# Substitutions across the three loops of a nanobody against a phage integrase domain

## Sequences and binding site

The target was the N-terminal SAM-like domain of a phage integrase from Bacillota. Phage integrases are recombinases that insert viral DNA into a bacterial chromosome. The binder was a nanobody, a single antibody domain that reaches its target mainly through three loops, CDR1, CDR2 and CDR3. Residues of both chains were numbered sequentially along the sequences shown.

Target sequence: MAIEILKDFEEYLIKEGKMQKTIISYTGDVKMFLDYLKDKGIAFNGNLNRFYITSYKDHLLKENYTISTINKKINSLNAFNQFLILNGLCHERVLAPNKDKIKIAK

Starting design: EVQLVESGGGLVQAGGSLRLSCAASGSIFGIREIGWYRQAPGKQRVVVASIRGYGSTEYSNSVKGRFTISRDNAKNTVYLQMNSLKPEDTAVYYCWLRRYTGGDYWGQGTQVTVSS

Modelled complex:
Amino acid sequence: MAIEILKDFEEYLIKEGKMQKTIISYTGDVKMFLDYLKDKGIAFNGNLNRFYITSYKDHLLKENYTISTINKKINSLNAFNQFLILNGLCHERVLAPNKDKIKIAK
Amino acid sequence: EVQLVESGGGLVQAGGSLRLSCAASGSIFGIREIGWYRQAPGKQRVVVASIRGYGSTEYSNSVKGRFTISRDNAKNTVYLQMNSLKPEDTAVYYCWLRRYTGGDYWGQGTQVTVSS
């Protein structure tokens, strides 16, 4: 199921006219997120919840990813959330980029 | 289980129009693709048009520019607007649906007959 969803997300990005580098980046980021859920014993069925997002952000921080990299991954997940809504797999927007992106202090 | 019920078929003169409807019910969560096949007498069932969950449409070459597929998510219904109908469009038209959770589902079919 997750493999089919990810493949269709890639096709969606192509149809949206995204550049190849962006498609590779977004699908790679989503795959890493889905692998994280699988490692946590969560069988992804296309629906997202807020706990998945906050848990993943904490994981990335503990793994010492840069703030810039984490924020890029949040953009990828935001696009994925939109795709899931359009496919009727997710009923609402759970990504909130203004809240989810980590702010960079001066 | 998914149930698909087609309607809107009938007899029409060449050059005329028909609108087919397919109402989906049952366990319809996570529709990956929904659309129409047709089967002319003595021939194999072939794809006519389809629409993906994210709204992308595809058409067979023989119907491009004449047929339009659309979807009403609130009613779980897909439509096929058939314009400029030709006698070779005469067939039984089948609604079909594929879910992400697995399975392909078919309606019982509706007859479209285009007279010259």

Structures and outcomes alike were computed; nothing here was measured at the bench.

The modelled site combined a helical face with nearby loops. One helix presented the target's acidic residues Glu4, Asp8 and Glu11, together with Ile5, Tyr12 and Lys15. Phe83 and Asn87 lay on a second helical stretch, followed by the loop residues Gly88 and Leu89, while Met1 sat at the chain's start. The site was therefore largely acidic, with greasy patches beside the charge.

In the starting design, the binder's CDR1 placed Phe29 on Leu89 and Arg32 on Glu4, with a salt bridge from Arg32 to Asp8. In CDR2, Arg52 formed salt bridges with Asp8 and Glu11, and Tyr54 lay against Tyr12, Phe83 and Asn87. In CDR3, Tyr100 touched Met1, Glu4, Ile5, Asp8, Asn87 and Leu89 and hydrogen-bonded to Asp8 and Asn87, and Thr101 met Met1. Each candidate below was compared with the parent, meaning the best design up to that point.

## The CDR1 glycine and the CDR3 tyrosine

The first candidate carried Gly30Arg, and the main point about this substitution was that it was predicted to weaken the interaction with the target. Gly30, in the binder's CDR1, had made only light contact with the target's Asn87, Gly88 and Leu89. The arginine could not be placed with confidence, so its new contacts are unknown. A long, charged side chain was probably too bulky for a spot that glycine had filled without any side chain. The starting design remained the parent.

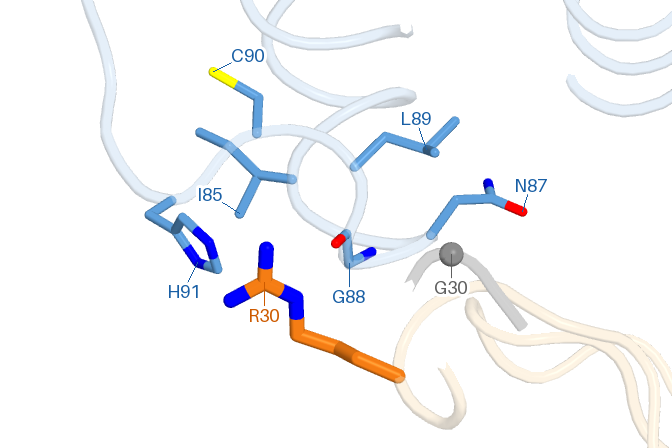
Close-up of Gly30Arg, laid onto the earlier design's pose, with the old side chain in gray, the new one in orange and the target's residues, including Asn87, Gly88 and Leu89, in blue. In every panel, a dashed line is a polar contact in that particular model; the text goes by what most predictions agree on, which may be fewer bonds.

The next entry was the Tyr100Phe + Thr101Val variant, and the verdict was a severely impaired binder, by prediction. Both residues sat in CDR3. Tyr100 had combined broad contact with hydrogen bonds to the target's Asp8 and Asn87, while Thr101 had rested on Met1. Neither replacement was given a reliable position. Phenylalanine keeps the ring but lacks the hydroxyl, so lost hydrogen bonding may have contributed, although the pair did not separate the two effects. The parent was unchanged.

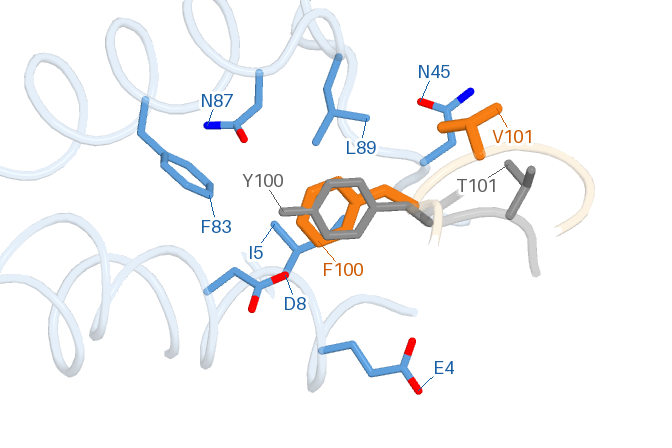
Close-up of Tyr100Phe and Thr101Val, with the target's Glu4, Ile5, Asp8, Asn87 and Leu89 among the residues drawn.

Put simply, Arg32Ile + Tyr100Phe was expected to make the binder hold the target much less tightly. Arg32, in CDR1, had lain against the target's Glu4 and paired with Asp8; Tyr100 had bridged the same helix and Asn87. The model offered no dependable placement for either new side chain. Isoleucine has no charge to offer an acidic surface, which is a likely part of the loss, but the phenylalanine changed alongside it and the shares cannot be divided. The starting design was kept.

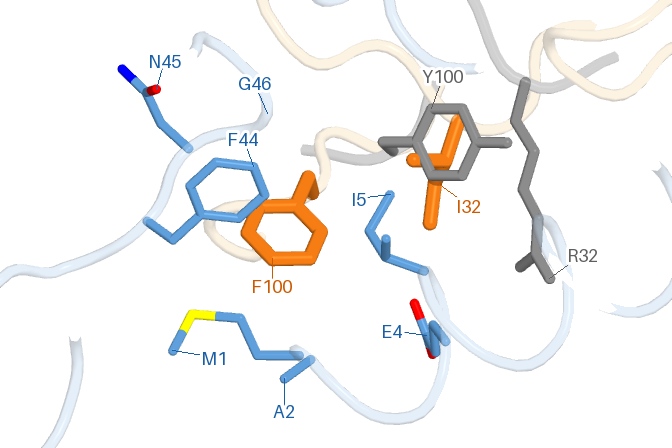
Close-up of Tyr100Phe and Arg32Ile, with the target's Met1, Glu4, Ile5 and Asn45 among the residues drawn.

Tyr100Leu was then made alone, and it was flagged for a large predicted loss of affinity. This candidate isolated the CDR3 position. The tyrosine had touched six target residues and hydrogen-bonded to two of them, Asp8 and Asn87. Leucine, whose pose was too uncertain to read, is greasy but has neither an aromatic ring nor a hydroxyl. The result suggested that greasiness alone could not replace tyrosine here. The parent stayed as it was.

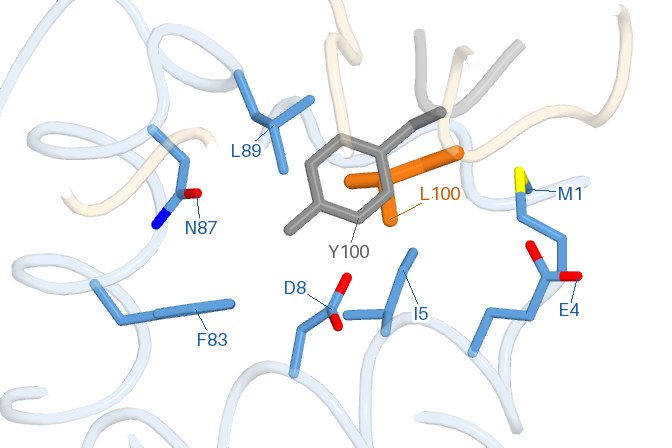
Close-up of Tyr100Leu, with the target's Met1, Glu4, Ile5, Asp8, Asn87 and Leu89 among the residues drawn.

## The aromatic residues of CDR1 and CDR2 and their neighbours

What mattered about Phe29Tyr + Tyr54Phe was that the pair was predicted to strengthen the interaction with the target. In CDR1, Phe29 had lain on the target's Leu89, whereas Tyr29 made only slight contact with Gly88 and His91. In CDR2, Phe54 kept its hold on Tyr12 and Phe83, added Glu11 and Lys15, and gave up Asn87. Elsewhere, the backbones of the binder's Gly30 and the target's Gly88 formed a hydrogen bond, and Ser56 came to rest on Lys15. A purely greasy ring plausibly suited Tyr12 and Phe83, but neither substitution was tested alone. This candidate became the new parent.

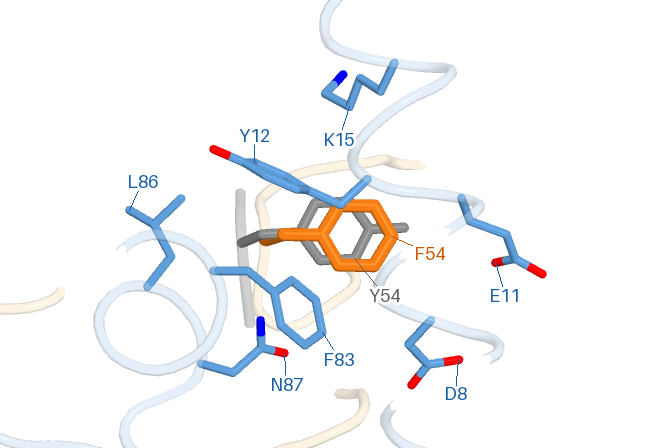
Close-up of Tyr54Phe, with the target's Glu11, Tyr12, Lys15, Phe83 and Asn87 among the residues drawn.

Next came the entry for Arg98Glu + Tyr100Trp, both in CDR3. The verdict, again a prediction, was a badly impaired binder. Arg98 had shown no steady contact with the target. Tyr100 still touched Glu4, Ile5, Asp8, Asn87 and Leu89, with hydrogen bonds to Asp8 and Asn87. Neither new residue could be located confidently. Tryptophan is aromatic but larger than tyrosine and has no hydroxyl, which may have made it a poor substitute, though the charge reversal at position 98 could also have contributed. The parent did not change.

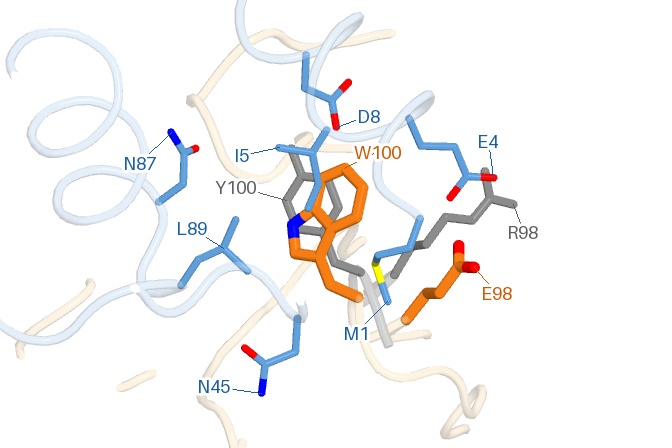
Close-up of Tyr100Trp and Arg98Glu, with the target's Met1, Glu4, Ile5, Asp8 and Asn87 among the residues drawn.

In plain terms, Arg32Leu + Phe54Leu was expected to make the binder stick to the target far less tightly. Arg32 had supplied CDR1's salt bridge to the target's Asp8 and lain on Glu4, while Phe54 had covered Glu11, Tyr12, Lys15 and Phe83 from CDR2. The leucines had no trustworthy pose. Together they removed a positive charge and an aromatic ring, and either loss could plausibly have hurt. The parent from the preceding aromatic exchange was retained.

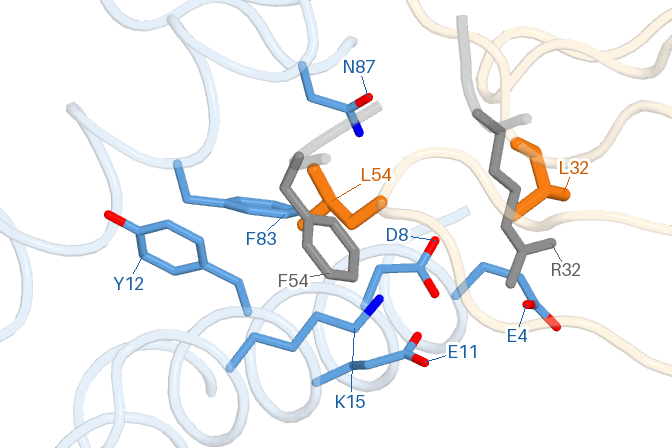
Close-up of Phe54Leu and Arg32Leu, with the target's Glu4, Asp8, Glu11, Tyr12 and Phe83 among the residues drawn.

Arg32Tyr + Tyr100Phe was flagged for a large possible loss of affinity, according to the model. It put an aromatic, polar but uncharged residue in CDR1, where arginine had paired with the target's Asp8, and removed the hydroxyl of the CDR3 tyrosine that had bonded to Asp8 and Asn87. Neither side chain was placed with any certainty. The missing positive charge probably mattered next to Glu4 and Asp8, but the two changes remained entangled. The parent was carried on unaltered.

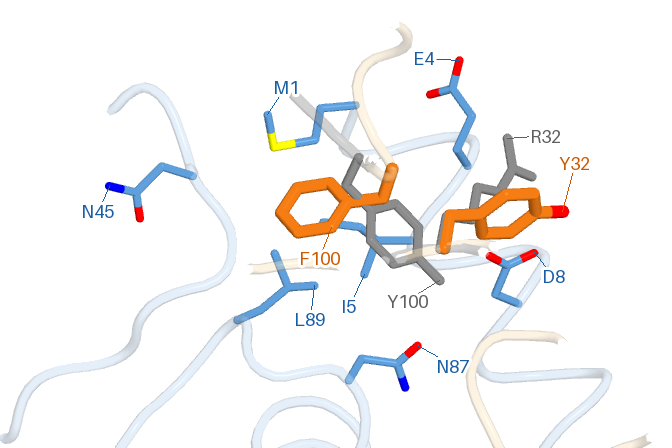
Close-up of Tyr100Phe and Arg32Tyr, laid onto the earlier design's pose, with the target's Met1, Glu4, Ile5, Asp8 and Asn87 among the residues drawn.

## The basic residue of CDR2 and the rim of CDR1

The key fact about Arg52Lys, a single substitution in CDR2, was that it was predicted to strengthen the interaction with the target. Lysine preserved the salt bridges to the target's Asp8 and Glu11 and also lay against Asp8. Around it, Tyr29 settled on Leu89, and the backbones of Gly53 and Phe54 gained hydrogen bonds to Asn87. In exchange, the backbone bond between Gly30 and Gly88 was lost, as were the contacts of Phe54 and Ser56 with Lys15. Retained positive charge fitted the acidic surroundings, although it does not itself explain why lysine surpassed arginine. This candidate replaced the parent.

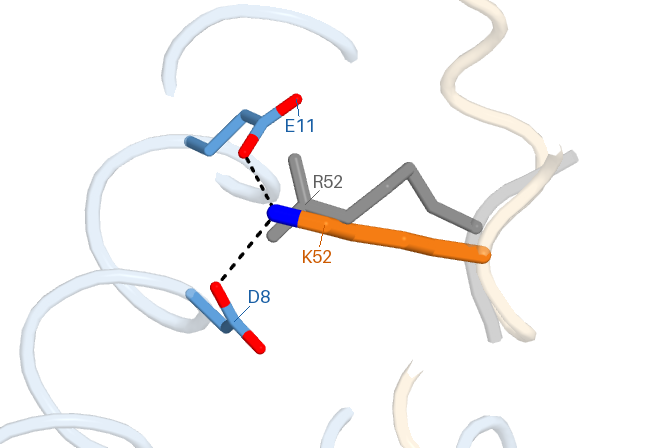
Close-up of Arg52Lys, with the target's Asp8 and Glu11 drawn.

The entry for Gly30Ser + Lys52Met followed, and its predicted verdict was a severely impaired binder. Ser30, in CDR1, made slight contact with the target's Leu89, much as glycine had done with Gly88 and Leu89. Met52 only grazed Asp8, and the salt bridges to Asp8 and Glu11 disappeared. Tyr29 also came away from Leu89, and Ser56 lost a hydrogen bond to Glu11. Methionine's lack of charge offers a reasonable explanation, but the serine was not tested separately. The lysine-bearing parent was kept.

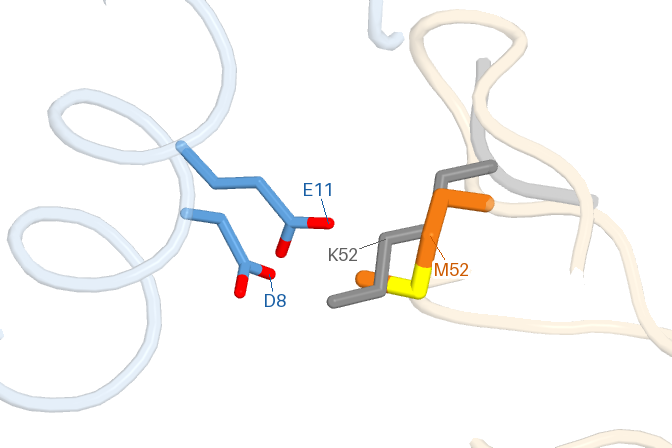
Close-up of Lys52Met, with the target's Asp8 and Glu11 drawn.

Put briefly, Tyr29Gly + Gly53Glu was predicted to make the binder hold on much less tightly. In the parent, the side chain of Tyr29 had hydrogen-bonded to the backbone of the target's Leu89 while resting on that residue, and the backbone of Gly53, in CDR2, had bonded to Asn87. No firm pose emerged for either replacement. Glycine has no side chain with which to keep the CDR1 contact, a probable cost, but the glutamate may have carried some of the blame. The parent stood.

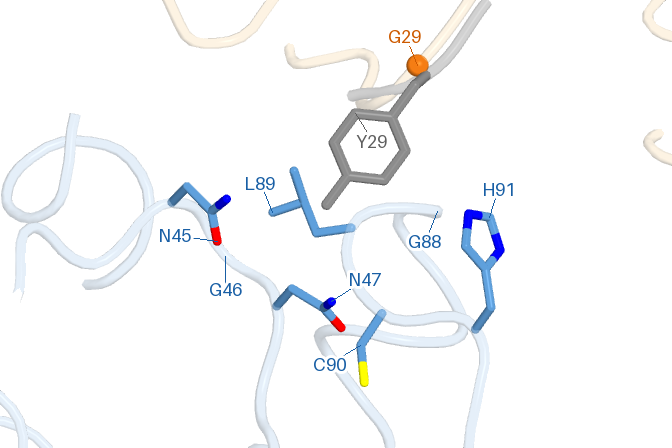
Close-up of Tyr29Gly, laid onto the earlier design's pose, with the target's Asn45, Gly88 and Leu89 among the residues drawn.

Tyr29Ser + Tyr100Ile drew a flag for a large predicted affinity loss. The pair altered both binder tyrosines: the one in CDR1 that met the target's Leu89, and the one in CDR3 that touched Met1, Glu4, Ile5, Asp8 and Leu89 and hydrogen-bonded to Asp8 and Asn87. The model could not settle either new residue. Two aromatic rings were gone, which probably reduced the contact surface, but the result did not show which absence counted more. The parent was not replaced.

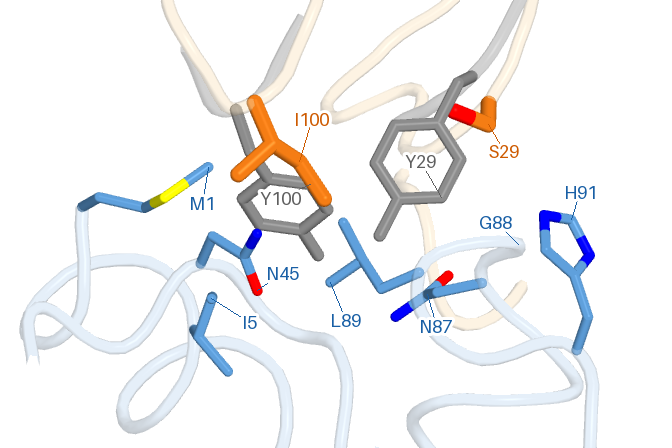
Close-up of Tyr100Ile and Tyr29Ser, laid onto the earlier design's pose, with the target's Met1, Ile5, Asn87 and Leu89 among the residues drawn.

## The CDR3 flank and the CDR2 contact surface

The point to note about Gly103Ala was that it was predicted to leave the interaction with the target about the same. Neither glycine nor alanine at this CDR3 position made steady contact with the target. Nearby, Tyr100 gained contact with the target's Asn87, while the backbone of Phe54 lost its hydrogen bond to that residue. The added methyl group was small and lay away from the interface, which probably explains the muted effect. With no advantage predicted, the parent was kept.

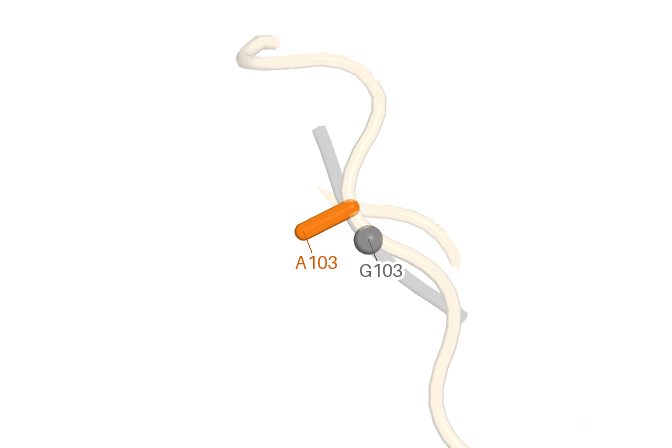
Close-up of Gly103Ala, with no target residue close enough to be drawn.

The entry for Lys52Thr + Phe54Arg concerned two neighbouring positions in CDR2, and its predicted verdict was a heavily impaired binder. Lys52 had held the target's Asp8 and Glu11 through salt bridges, and Phe54 had covered Asp8, Glu11, Tyr12, Phe83 and Asn87. The replacements had no reliable placement. Threonine is uncharged, and arginine is not aromatic, so the pair probably disturbed both the charged and the greasy contacts; their separate costs are unknown. The parent remained in place.

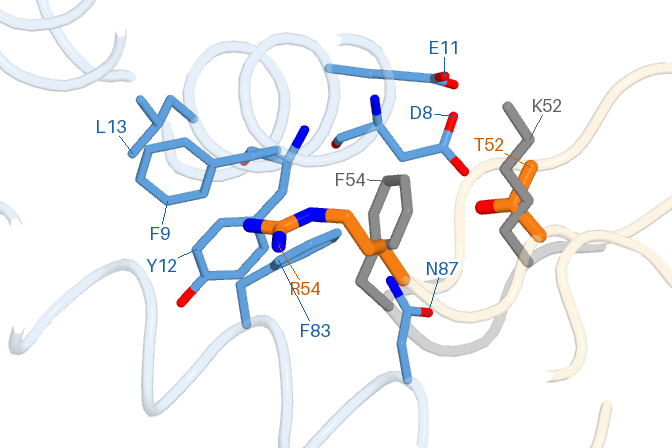
Close-up of Phe54Arg and Lys52Thr, laid onto the earlier design's pose, with the target's Asp8, Glu11, Tyr12 and Phe83 among the residues drawn.

Simply stated, Arg32Glu + Tyr100Phe was expected to make the binder stick to the target much less tightly. Arg32 had lain on the target's Glu4 and Asp8 and paired with the latter, while Tyr100 had hydrogen-bonded to Asp8 and Asn87. Neither new residue had a pose that could be trusted. Glutamate would have brought a negative charge towards acidic residues, so repulsion was a likely contributor, though the CDR3 change again prevented a clean assignment. The parent was unaltered.

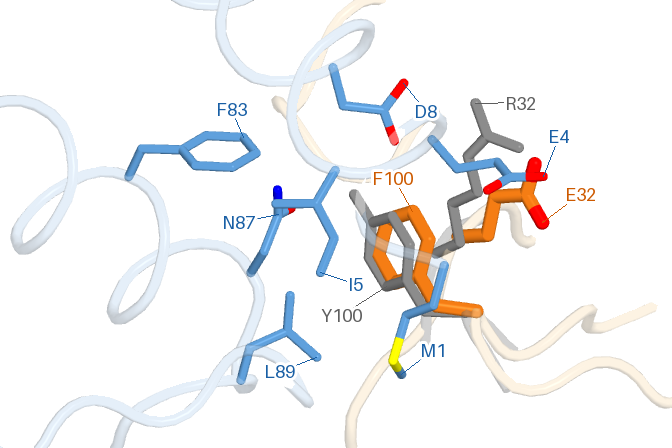
Close-up of Tyr100Phe and Arg32Glu, laid onto the earlier design's pose, with the target's Met1, Glu4, Ile5, Asp8 and Asn87 among the residues drawn.

Glu33Val + Arg99Lys was flagged for a predicted gain in affinity. Position 33 lay in CDR1 and position 99 in CDR3, and neither residue made steady contact with the target before or after the exchange. The other recorded changes were losses: the backbone of Phe54 no longer bonded to the target's Asn87, and Thr101 no longer rested on Met1. The contacts therefore do not explain the improvement, and the pair gives no basis for crediting one substitution over the other. This candidate became the parent.

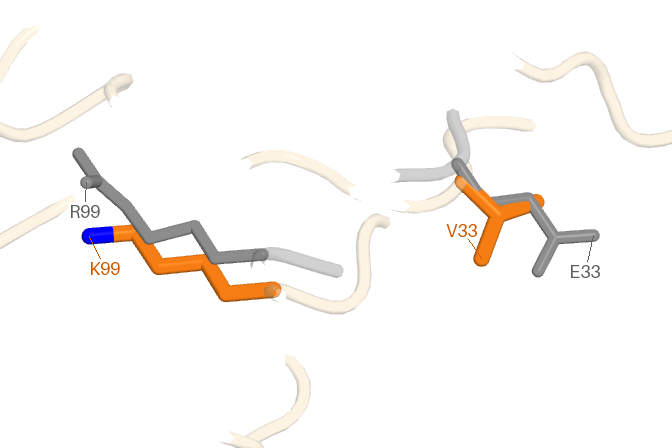
Close-up of Glu33Val and Arg99Lys, with no target residue close enough to be drawn.

## The CDR2 turn and the tip of CDR3

The essential observation about Gly55Thr was that it was predicted to weaken the interaction with the target severely. Gly55, in CDR2, had made only light contact with the target's Lys15, so little direct contact was at stake. The threonine could not be positioned confidently. Its extra bulk probably fitted poorly between Phe54 and Ser56, two residues that worked at the interface, although the model did not show how. The parent was retained.

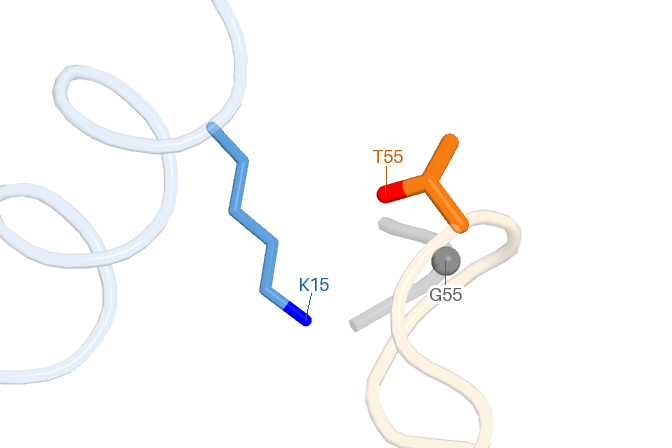
Close-up of Gly55Thr, with the target's Lys15 drawn.

The entry for Arg32Ile + Thr101Leu paired a CDR1 change with one in CDR3, and the predicted verdict was a severely impaired binder. Arg32 had rested on the target's Glu4 and Asp8 with a salt bridge to Asp8, whereas Thr101 had only brushed Met1. Neither replacement settled into a dependable pose. Loss of the positive charge was the more apparent chemical cost, but the leucine could not be excluded as a contributor. The parent therefore stood as the overall best design.

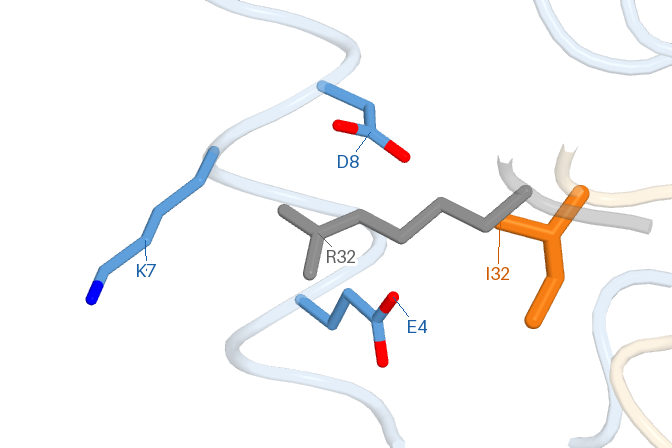
Close-up of Arg32Ile, with the target's Glu4, Lys7 and Asp8 drawn.

Final design: EVQLVESGGGLVQAGGSLRLSCAASGSIYGIRVIGWYRQAPGKQRVVVASIKGFGSTEYSNSVKGRFTISRDNAKNTVYLQMNSLKPEDTAVYYCWLRKYTGGDYWGQGTQVTVSS

It differed from the starting design by Phe29Tyr, Glu33Val, Arg52Lys, Tyr54Phe and Arg99Lys, and was predicted to bind far better. Its modelled interface was held with moderate confidence.

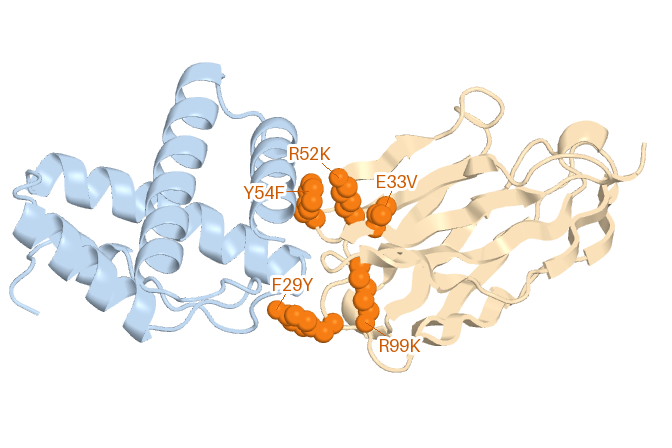
The whole final complex, with the target in pale blue, the binder in pale orange and the side chains that differ from the start as orange spheres.

## What this target wants from a binder

The predictions favored a binder that met the target's acidic helix with positive charge and its greasy patches with aromatic rings. Lysine was preferred at binder position 52, where it paired with the target's Asp8 and Glu11. Arginine did the same less favorably, and the uncharged replacements appeared only in failing pairs. Arginine was also favored at position 32, beside Glu4 and Asp8. Isoleucine, leucine, tyrosine and glutamate all accompanied large predicted losses there, but always with a second substitution.

Tyrosine at position 100 was the most consistently supported choice. It combined broad contact with hydrogen bonds to the target's Asp8 and Asn87. Leucine failed on its own, while phenylalanine, tryptophan and isoleucine failed in combinations. At position 54, phenylalanine suited the surface formed by Tyr12 and Phe83, though its advantage over tyrosine was never isolated. Tyrosine at position 29 reached Leu89 and, in the final model, also hydrogen-bonded through its side chain to the backbones of Asn45 and Leu89; its separate contribution is likewise uncertain.

The predictions advised against bulk at two glycines: arginine at position 30 and threonine at position 55 were each unfavorable alone. Keeping Gly53 also seemed prudent, since its backbone bonded to Asn87, though its only replacement was tested in a pair. Position 103 tolerated alanine. Valine at position 33 and lysine at position 99 were favored together, for reasons the contacts did not reveal.